Interviewer: The target is a phasin domain-containing protein from Pseudomonadota.
Target sequence: MSLDFDTQAAWLRRFKADAESNLSAFALRLREAMPELVTIHESKGFFSKSAKITGVTVNLGEHQYRLTIENARLTASIAMVVRGITLNTKTLDPAEWFTRLAEETQKATAHAQALSQSLQNFMAS
Starting binder, the first parent: NEKLRRLFEKKERLERMVRELEERERELERRGRGRDSPEGRKIIIQLAAVMLALFKVIYQIVKELAKQ

The predicted pose of the binder on its target:
Amino acid sequence: MSLDFDTQAAWLRRFKADAESNLSAFALRLREAMPELVTIHESKGFFSKSAKITGVTVNLGEHQYRLTIENARLTASIAMVVRGITLNTKTLDPAEWFTRLAEETQKATAHAQALSQSLQNFMAS
Amino acid sequence: NEKLRRLFEKKERLERMVRELEERERELERRGRGRDSPEGRKIIIQLAAVMLALFKVIYQIVKELAKQ
Repeated sequence: MSLDFDTQAAWLRRFKADAESNLSAFALRLREAMPELVTIHESKGFFSKSAKITGVTVNLGEHQYRLTIENARLTASIAMVVRGITLNTKTLDPAEWFTRLAEETQKATAHAQALSQSLQNFMAS
Repeated sequence: NEKLRRLFEKKERLERMVRELEERERELERRGRGRDSPEGRKIIIQLAAVMLALFKVIYQIVKELAKQ
């Protein structure tokens, strides 16, 4: 079942904005939970009055768990970074990214143990 | 489209979960059990998990709509 062009364009615009808003909310909550480990990425257009959150990085030792969105295109990756040098980057499915983030955060901090359990419980449902 | 219908239903369920958790967060804050308490921290972590799941569903909706 296809929508007419104008309706489909409006839905795409709405859901892309919704995705960006939700990424922003997620990133802020994740930083609130683990402020030492989370870096929020922002961008601001040349004429824009406000910055827009475009991604989040969770720093877990030598691994950085990166989640970015550009025009509602989600990229989930894990980078190995040593002394500021990226040695490799693996792009993976967002579901697997979540699972591995949960496992790593369970190892990394007591604050992250509840995140790991909640992610695992939700992903199982 | 059956896939889109299922994605919209999942999105609605996750949005309800966010609203419920935010309401519980506000109740805890009124009682002085905000982010510096074990109960408040648990809610914040649950919100992050649900919001990430919600983001995944919205991403799939966008991807599915872009096919059409």
Every structure and binding outcome discussed here is a computer prediction; none has been measured in a laboratory. Take the first variant, I44Q with Y59E, both on the binder's helix 2. Classify its effect on interface affinity: enhancing, neutral or detrimental?

Designer: Neutral, by prediction, so the parent stays. Ile44 packs on the target's Glu32; Gln44 keeps that contact, adds Ala33 and hydrogen-bonds to Arg29. Tyr59 packs on Ala72 and Arg73, while Glu59 keeps only Arg73 but hydrogen-bonds to the backbone of Leu74. I infer that the new polar contacts roughly repay the lost greasy ones.

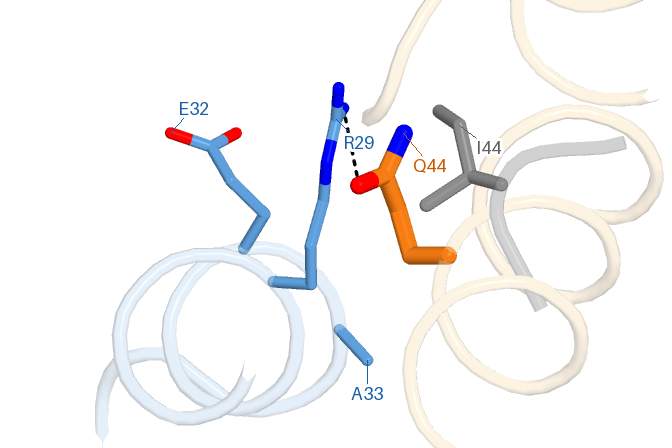
Close-up of I44Q near the target's Arg29, Glu32 and Ala33, with the old side chain gray, the new one orange and the target blue. Here and below, any dashes link polar atoms that lie close in one sampled model; a bond that most other predictions lack is treated as absent in the text.

Interviewer: Next, E25A on helix 1 with F55K and L65I on helix 2. Is this variant a stronger binder?

Designer: No, it is predicted to be far weaker, and the parent stays. Glu25 forms a salt bridge with the target's Arg29, Phe55 sits among Ala19, Asn22, Leu23, Ile69 and Leu74, and Leu65 packs on Trp11, Leu12 and Phe15. The model finds no dependable docking for the variant, so there are no new contacts to read. A charged lysine suits that mostly greasy pocket at 55 poorly, which may contribute, but the three edits can't be separated.

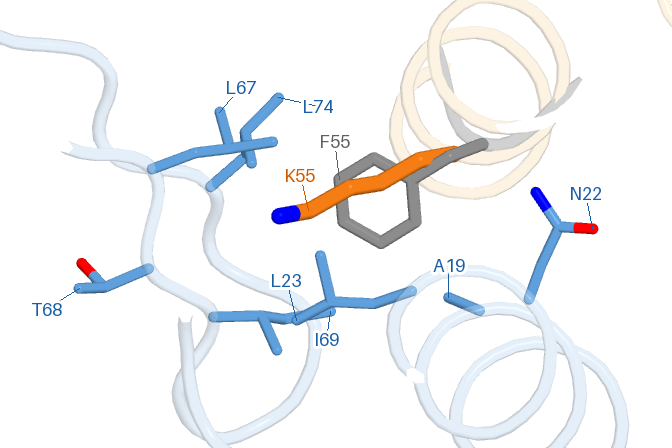
Close-up of F55K, laid onto the earlier design's pose, near the target's Ala19, Asn22, Leu23 and Leu74.

Interviewer: Now M51A, I58D and A66E, all on helix 2. Is this variant worse at binding the target than the parent?

Designer: No, it is predicted to be far better, and it becomes the parent. Ala51 still packs on the target's Ala25 and Phe26, though it loses Met51's contact with Arg29 and its backbone hydrogen bond to Asn22. Ile58 packs on Phe15, Asp18 and Ala19; Asp58 keeps the last two and hydrogen-bonds to Asn22, despite sitting near the like charge of Asp18. Residue 66 hardly touches the target either way. A polar side chain that can bond to Asn22 may help at 58, but credit belongs to the set.

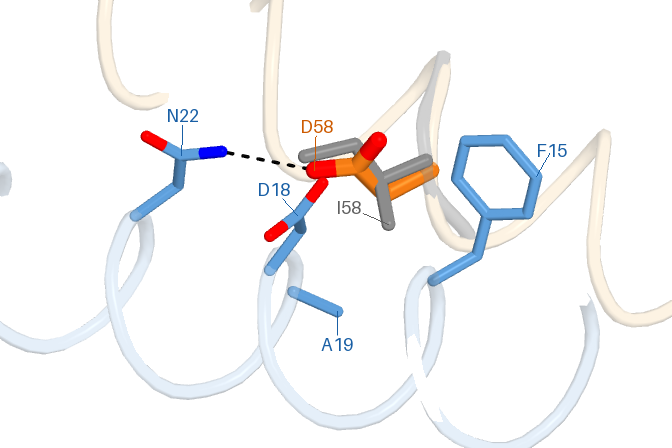
Close-up of I58D near the target's Phe15, Asp18, Ala19 and Asn22.

Interviewer: From that parent, A51D, L52M and F55Y, again on helix 2. Enhancing, neutral or detrimental?

Designer: Detrimental, and strongly so in the prediction; the parent stays. Asp51 gains a salt bridge with the target's Arg29, and Met52 keeps Leu52's contacts with Phe26 and Phe98. Tyr55 holds Ala19 and Leu74 but loses Asn22 and Leu23. One possible reason is the cost of placing a charge at 51, beside Ala25 and Phe26. The contacts alone don't explain so large a drop.

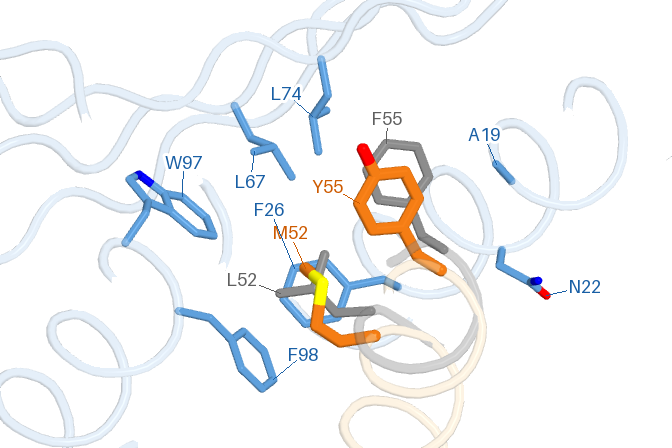
Close-up of F55Y and L52M near the target's Asn22, Phe26, Leu74 and Phe98.

Interviewer: What about E22S on helix 1, with L47K and L52S on helix 2? Is it a stronger binder?

Designer: No, the prediction makes it much weaker, so the parent stays. Glu22 only grazes the target's Arg29, and Ser22 has no steady contact. Leu47 packs on Arg29, whereas Lys47 brings a second positive charge up to it. Ser52 still touches Phe26 and Phe98, with a smaller, more polar side chain than leucine. Repulsion at 47 is a plausible part of the loss, though not an isolated one.

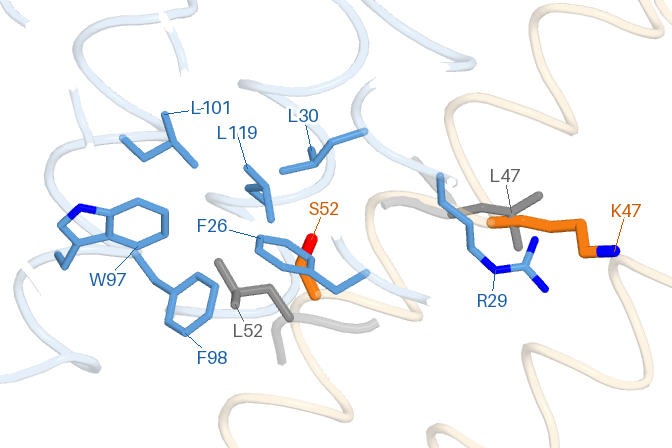
Close-up of L52S and L47K near the target's Phe26, Arg29 and Phe98.

Interviewer: Then L54V, K56R and Y59L on helix 2. Is this variant worse than the parent?

Designer: No, it is predicted to be equivalent, and the parent stays. Val54 still packs on the target's Asn22, and Leu59 on Leu74, just as the old residues do. Lys56 grazes Phe98, while Arg56 packs on Met123. These swaps preserve most of the local contacts, which probably explains the small effect.

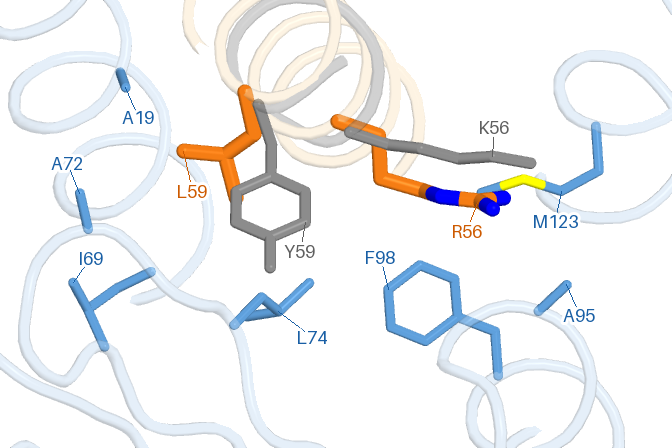
Close-up of Y59L and K56R near the target's Leu74, Phe98 and Met123.

Interviewer: A53P, L54A and L65F, also on helix 2. How would you classify the effect?

Designer: Detrimental, by a large predicted margin; the parent stays. Pro53 gains a contact with the target's Phe122, and Ala54 merely grazes Asn22. Phe65 keeps Trp11 and Phe15 but loses Leu12 and the backbone hydrogen bond to Gln8. Proline tends to disrupt a helix, so A53P is a natural suspect, but nothing here isolates it.

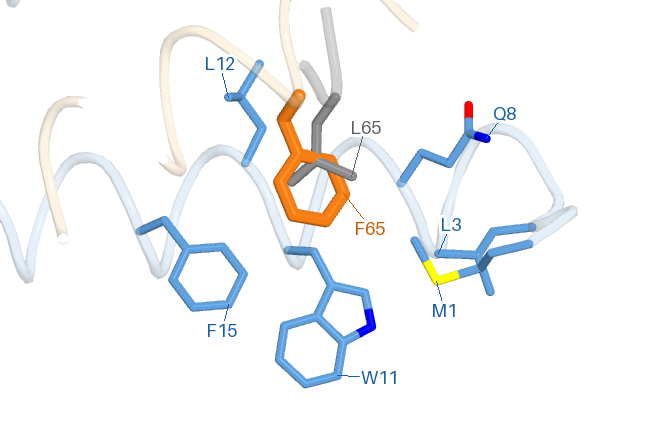
Close-up of L65F near the target's Gln8, Trp11, Leu12 and Phe15.

Interviewer: Q46E and L65I, both on helix 2. Is that a stronger binder?

Designer: No, it is predicted to be far weaker, and the parent stays. Glu46 packs on the target's Leu115, where Gln46 has no steady contact. Ile65 packs on Gln8 and Trp11, losing Leu12, Phe15 and the backbone hydrogen bond to Gln8. The whole binder also shifts, and Lys11 on helix 1 loses its salt bridge with Asp18. Isoleucine's different shape may fit this spot less well, but the pair was changed together.

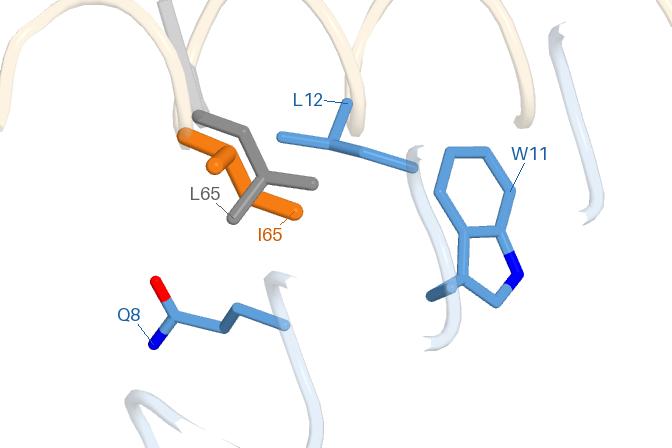
Close-up of L65I, with the old binder laid onto the new pose, near the target's Gln8, Trp11 and Leu12.

Interviewer: E22S on helix 1, with A48V and L65M on helix 2. Is it worse than the parent?

Designer: Yes, much worse in the prediction, so the parent stays. Ser22 again loses the faint touch on the target's Arg29. Val48 makes more contacts than Ala48, reaching Phe26, Leu30 and Leu115 as well as Arg29. Met65 keeps Trp11, Leu12 and Phe15 but not the backbone hydrogen bond to Gln8. That lost bond may matter, yet the contacts don't really account for the size of the drop.

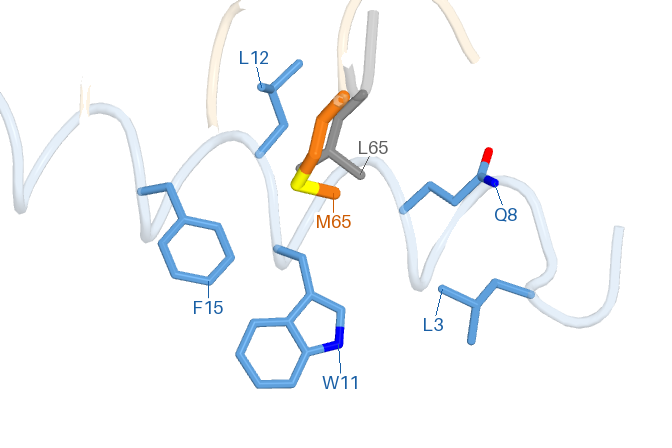
Close-up of L65M near the target's Gln8, Trp11, Leu12 and Phe15.

Interviewer: E22L on helix 1, with P38K and F55R on helix 2. Enhancing, neutral or detrimental?

Designer: Detrimental, with a large predicted loss; the parent stays. Phe55 packs on the target's Ala19, Asn22, Leu23 and Leu74, Glu22 grazes Arg29, and Pro38 has no steady contact. The variant has no reliable predicted docking, so its own contacts can't be judged. Arginine's charge is a likely mismatch for the greasy surroundings of 55, though the other edits could share the blame.

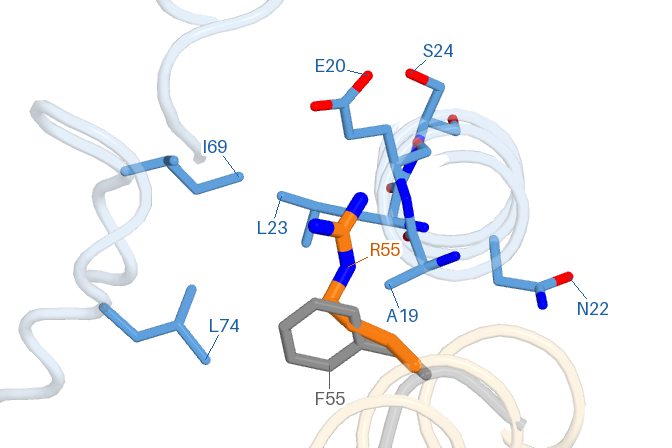
Close-up of F55R, laid onto the earlier design's pose, near the target's Ala19, Asn22, Leu23 and Leu74.

Interviewer: R41Q, A48E and V62F on helix 2. Is this one a stronger binder?

Designer: No, it is predicted to be far weaker, and the parent stays. Arg41's side chain hydrogen-bonds to the backbone of the target's Ala33, Ala48 packs on Arg29, and Val62 on Phe15 and Lys16. Once more the model can't place the variant with confidence. Crowding is possible, since 48 and 62 both receive larger side chains, but that remains a guess.

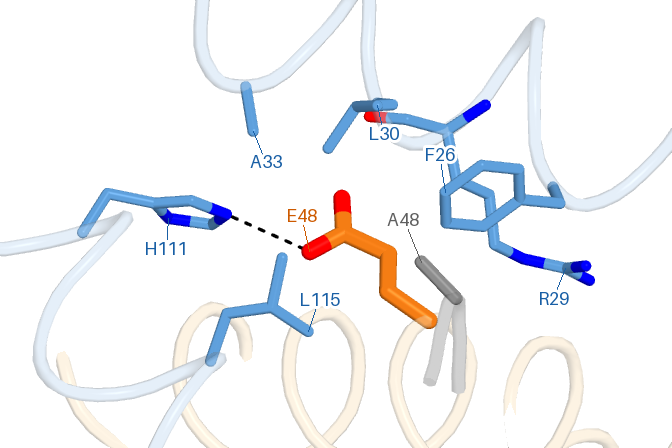
Close-up of A48E near the target's Phe26, Arg29, Leu30 and Leu115.

Interviewer: L54Q, D58K and E66D, still helix 2. Is it worse than the parent?

Designer: No, the prediction rates it equivalent, and the parent stays. Gln54 loses the contact with the target's Asn22, and Asp66 loses Glu66's faint touches. Lys58 gives up Asp18 and Ala19 but packs on Phe15 and still hydrogen-bonds to Asn22. That shared bond may be why either charge is tolerated at 58.

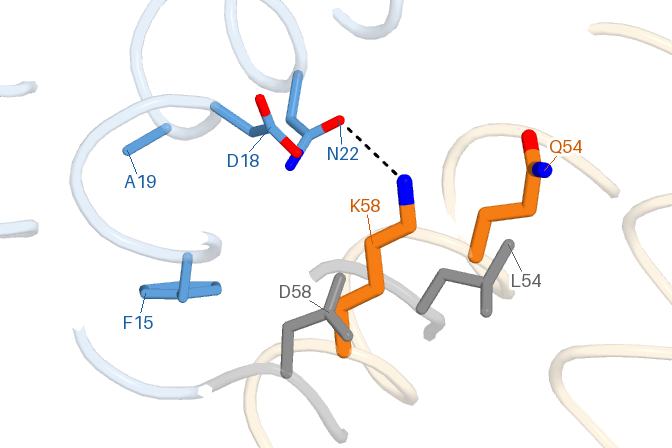
Close-up of D58K and L54Q near the target's Phe15, Asp18, Ala19 and Asn22.

Interviewer: K42H, A51S and F55Y, all on helix 2. How do you classify that?

Designer: Neutral, as predicted; the parent stays. Residue 42 has no steady contact before or after, and Ser51 keeps the target's Ala25 and Phe26. Tyr55 loses Asn22 but hydrogen-bonds to the backbone of Ala72, which may compensate. F55Y also appeared beside A51D and L52M in a much weaker variant, so tyrosine alone need not have caused that loss.

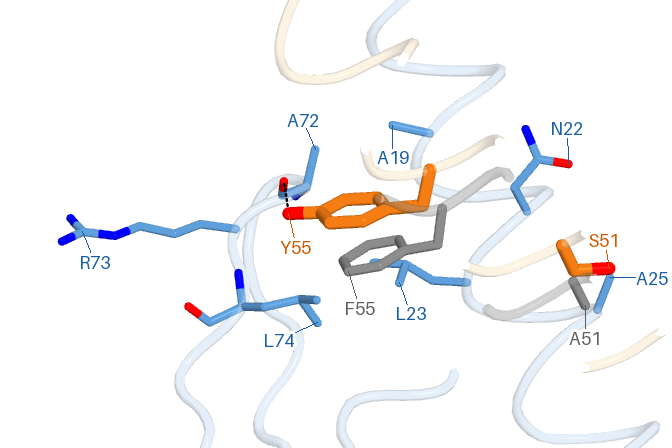
Close-up of F55Y and A51S near the target's Asn22, Ala25, Ala72 and Leu74.

Interviewer: F8L on helix 1, with Q46E and K56F on helix 2. Is this variant a stronger binder?

Designer: Yes, it is predicted to be stronger, and it becomes the parent. Leu8 keeps the target's Phe15 but loses Trp11, and Glu46 only grazes Ser118 and Phe122. The clearest gain is at 56: Lys56 barely reaches Phe98, whereas Phe56 packs on Pro94, Ala95 and Phe98. An aromatic side chain suits that greasy patch, a likely but unisolated contribution. Q46E is also evidently tolerable here, which throws more suspicion on L65I in the earlier pair.

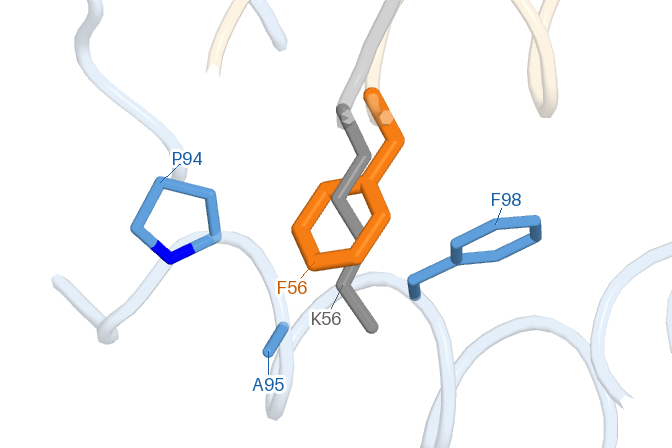
Close-up of K56F near the target's Pro94, Ala95 and Phe98.

Interviewer: From the new parent, M17I on helix 1 and F55V on helix 2. Is it worse?

Designer: No, it is predicted to be better, and it takes over as the parent. Ile17 packs on the target's Phe122, as Met17 does. Val55 keeps Asn22 and Leu23 but gives up Ala19, Leu67, Ile69 and Leu74, while neighboring Phe56 gains Trp97. The smaller valine may leave Phe56 more room, though fewer contacts at 55 wouldn't by themselves suggest an improvement.

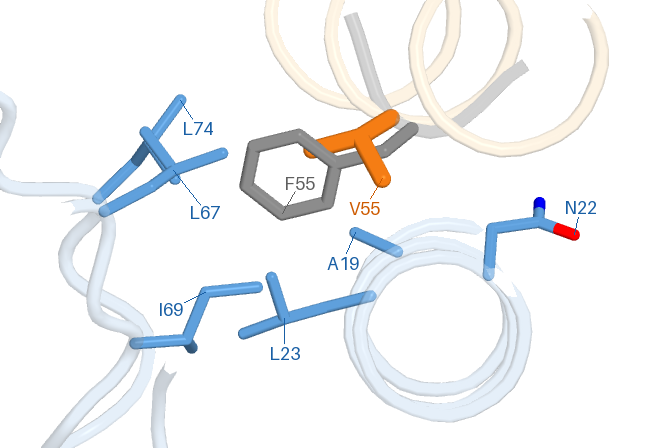
Close-up of F55V near the target's Asn22, Leu23, Leu67 and Leu74.

Interviewer: L8V and E25Y on helix 1, with V55Q on helix 2. Enhancing, neutral or detrimental?

Designer: Detrimental, by a wide predicted margin, so the parent stays. Val8 loses the target's Trp11 and only grazes Phe15. Tyr25 loses Glu25's salt bridge with Arg29, although Glu22 picks one up. Gln55 keeps Asn22 and Leu23 and adds Leu74, but Phe56 loses Leu67 and Leu74. Valine's shorter reach at 8 may be one cause among several.

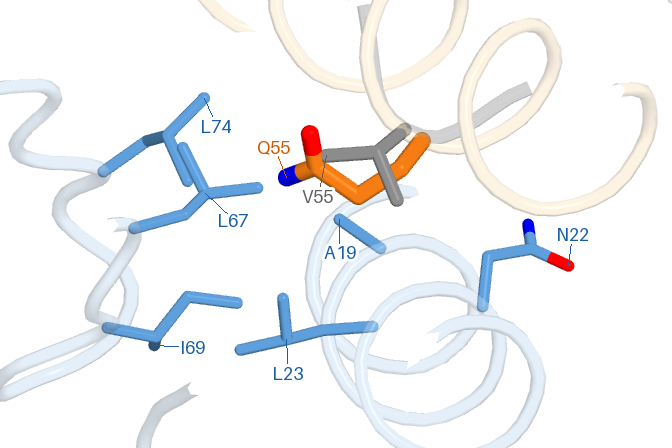
Close-up of V55Q near the target's Asn22, Leu23, Leu67 and Leu74.

Interviewer: Which design finishes best?

Designer: The one carrying M17I and F55V on top of the earlier accepted edits. It is predicted to be far better than the start.
Final design: NEKLRRLLEKKERLERIVRELEERERELERRGRGRDSPEGRKIIIELAAVALALVFVDYQIVKELEKQ

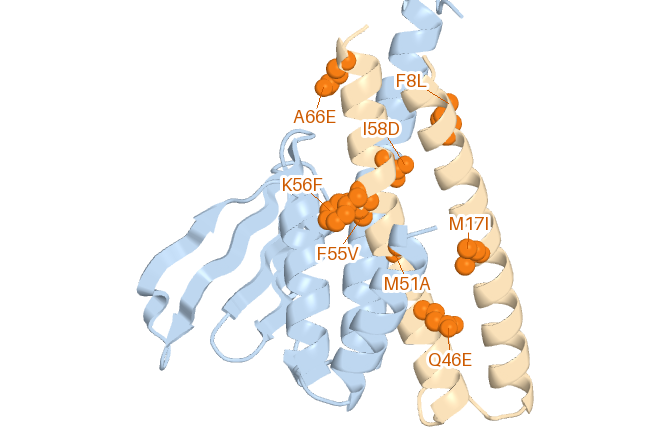
The whole final complex, target pale blue and binder pale orange, with side chains that differ from the start as orange spheres.

Interviewer: So what does this target want from a binder?

Designer: The predictions favor a mostly greasy helix 2 with charges at its edges. Leu52 and Phe56 cover the target's Phe26, Trp97 and Phe98. Position 55 favors a modest nonpolar side chain such as valine; lysine, arginine and glutamine there all came in losing sets. Position 51 accepts alanine or serine, while alanine is the safer choice at 48. Leu65 deserves caution: every set replacing it fared far worse, though never with that edit alone. At 58, a polar side chain reaching Asn22 looks useful, and 54 and 59 tolerate several choices.

On helix 1, leucine at 8 meets Trp11 and Phe15, and Ile17 meets Phe122. Lys11 pairs with Asp18, Glu25 with Arg29, and Arg35, in the loop, with Glu32. Those pairings look sensible to keep, although Lys11 and Arg35 were never varied. The predictions advise against proline at 53, extra positive charge at 47 beside Arg29, and charge in the greasy pocket around 55, with the caveat that each warning comes from edits made together.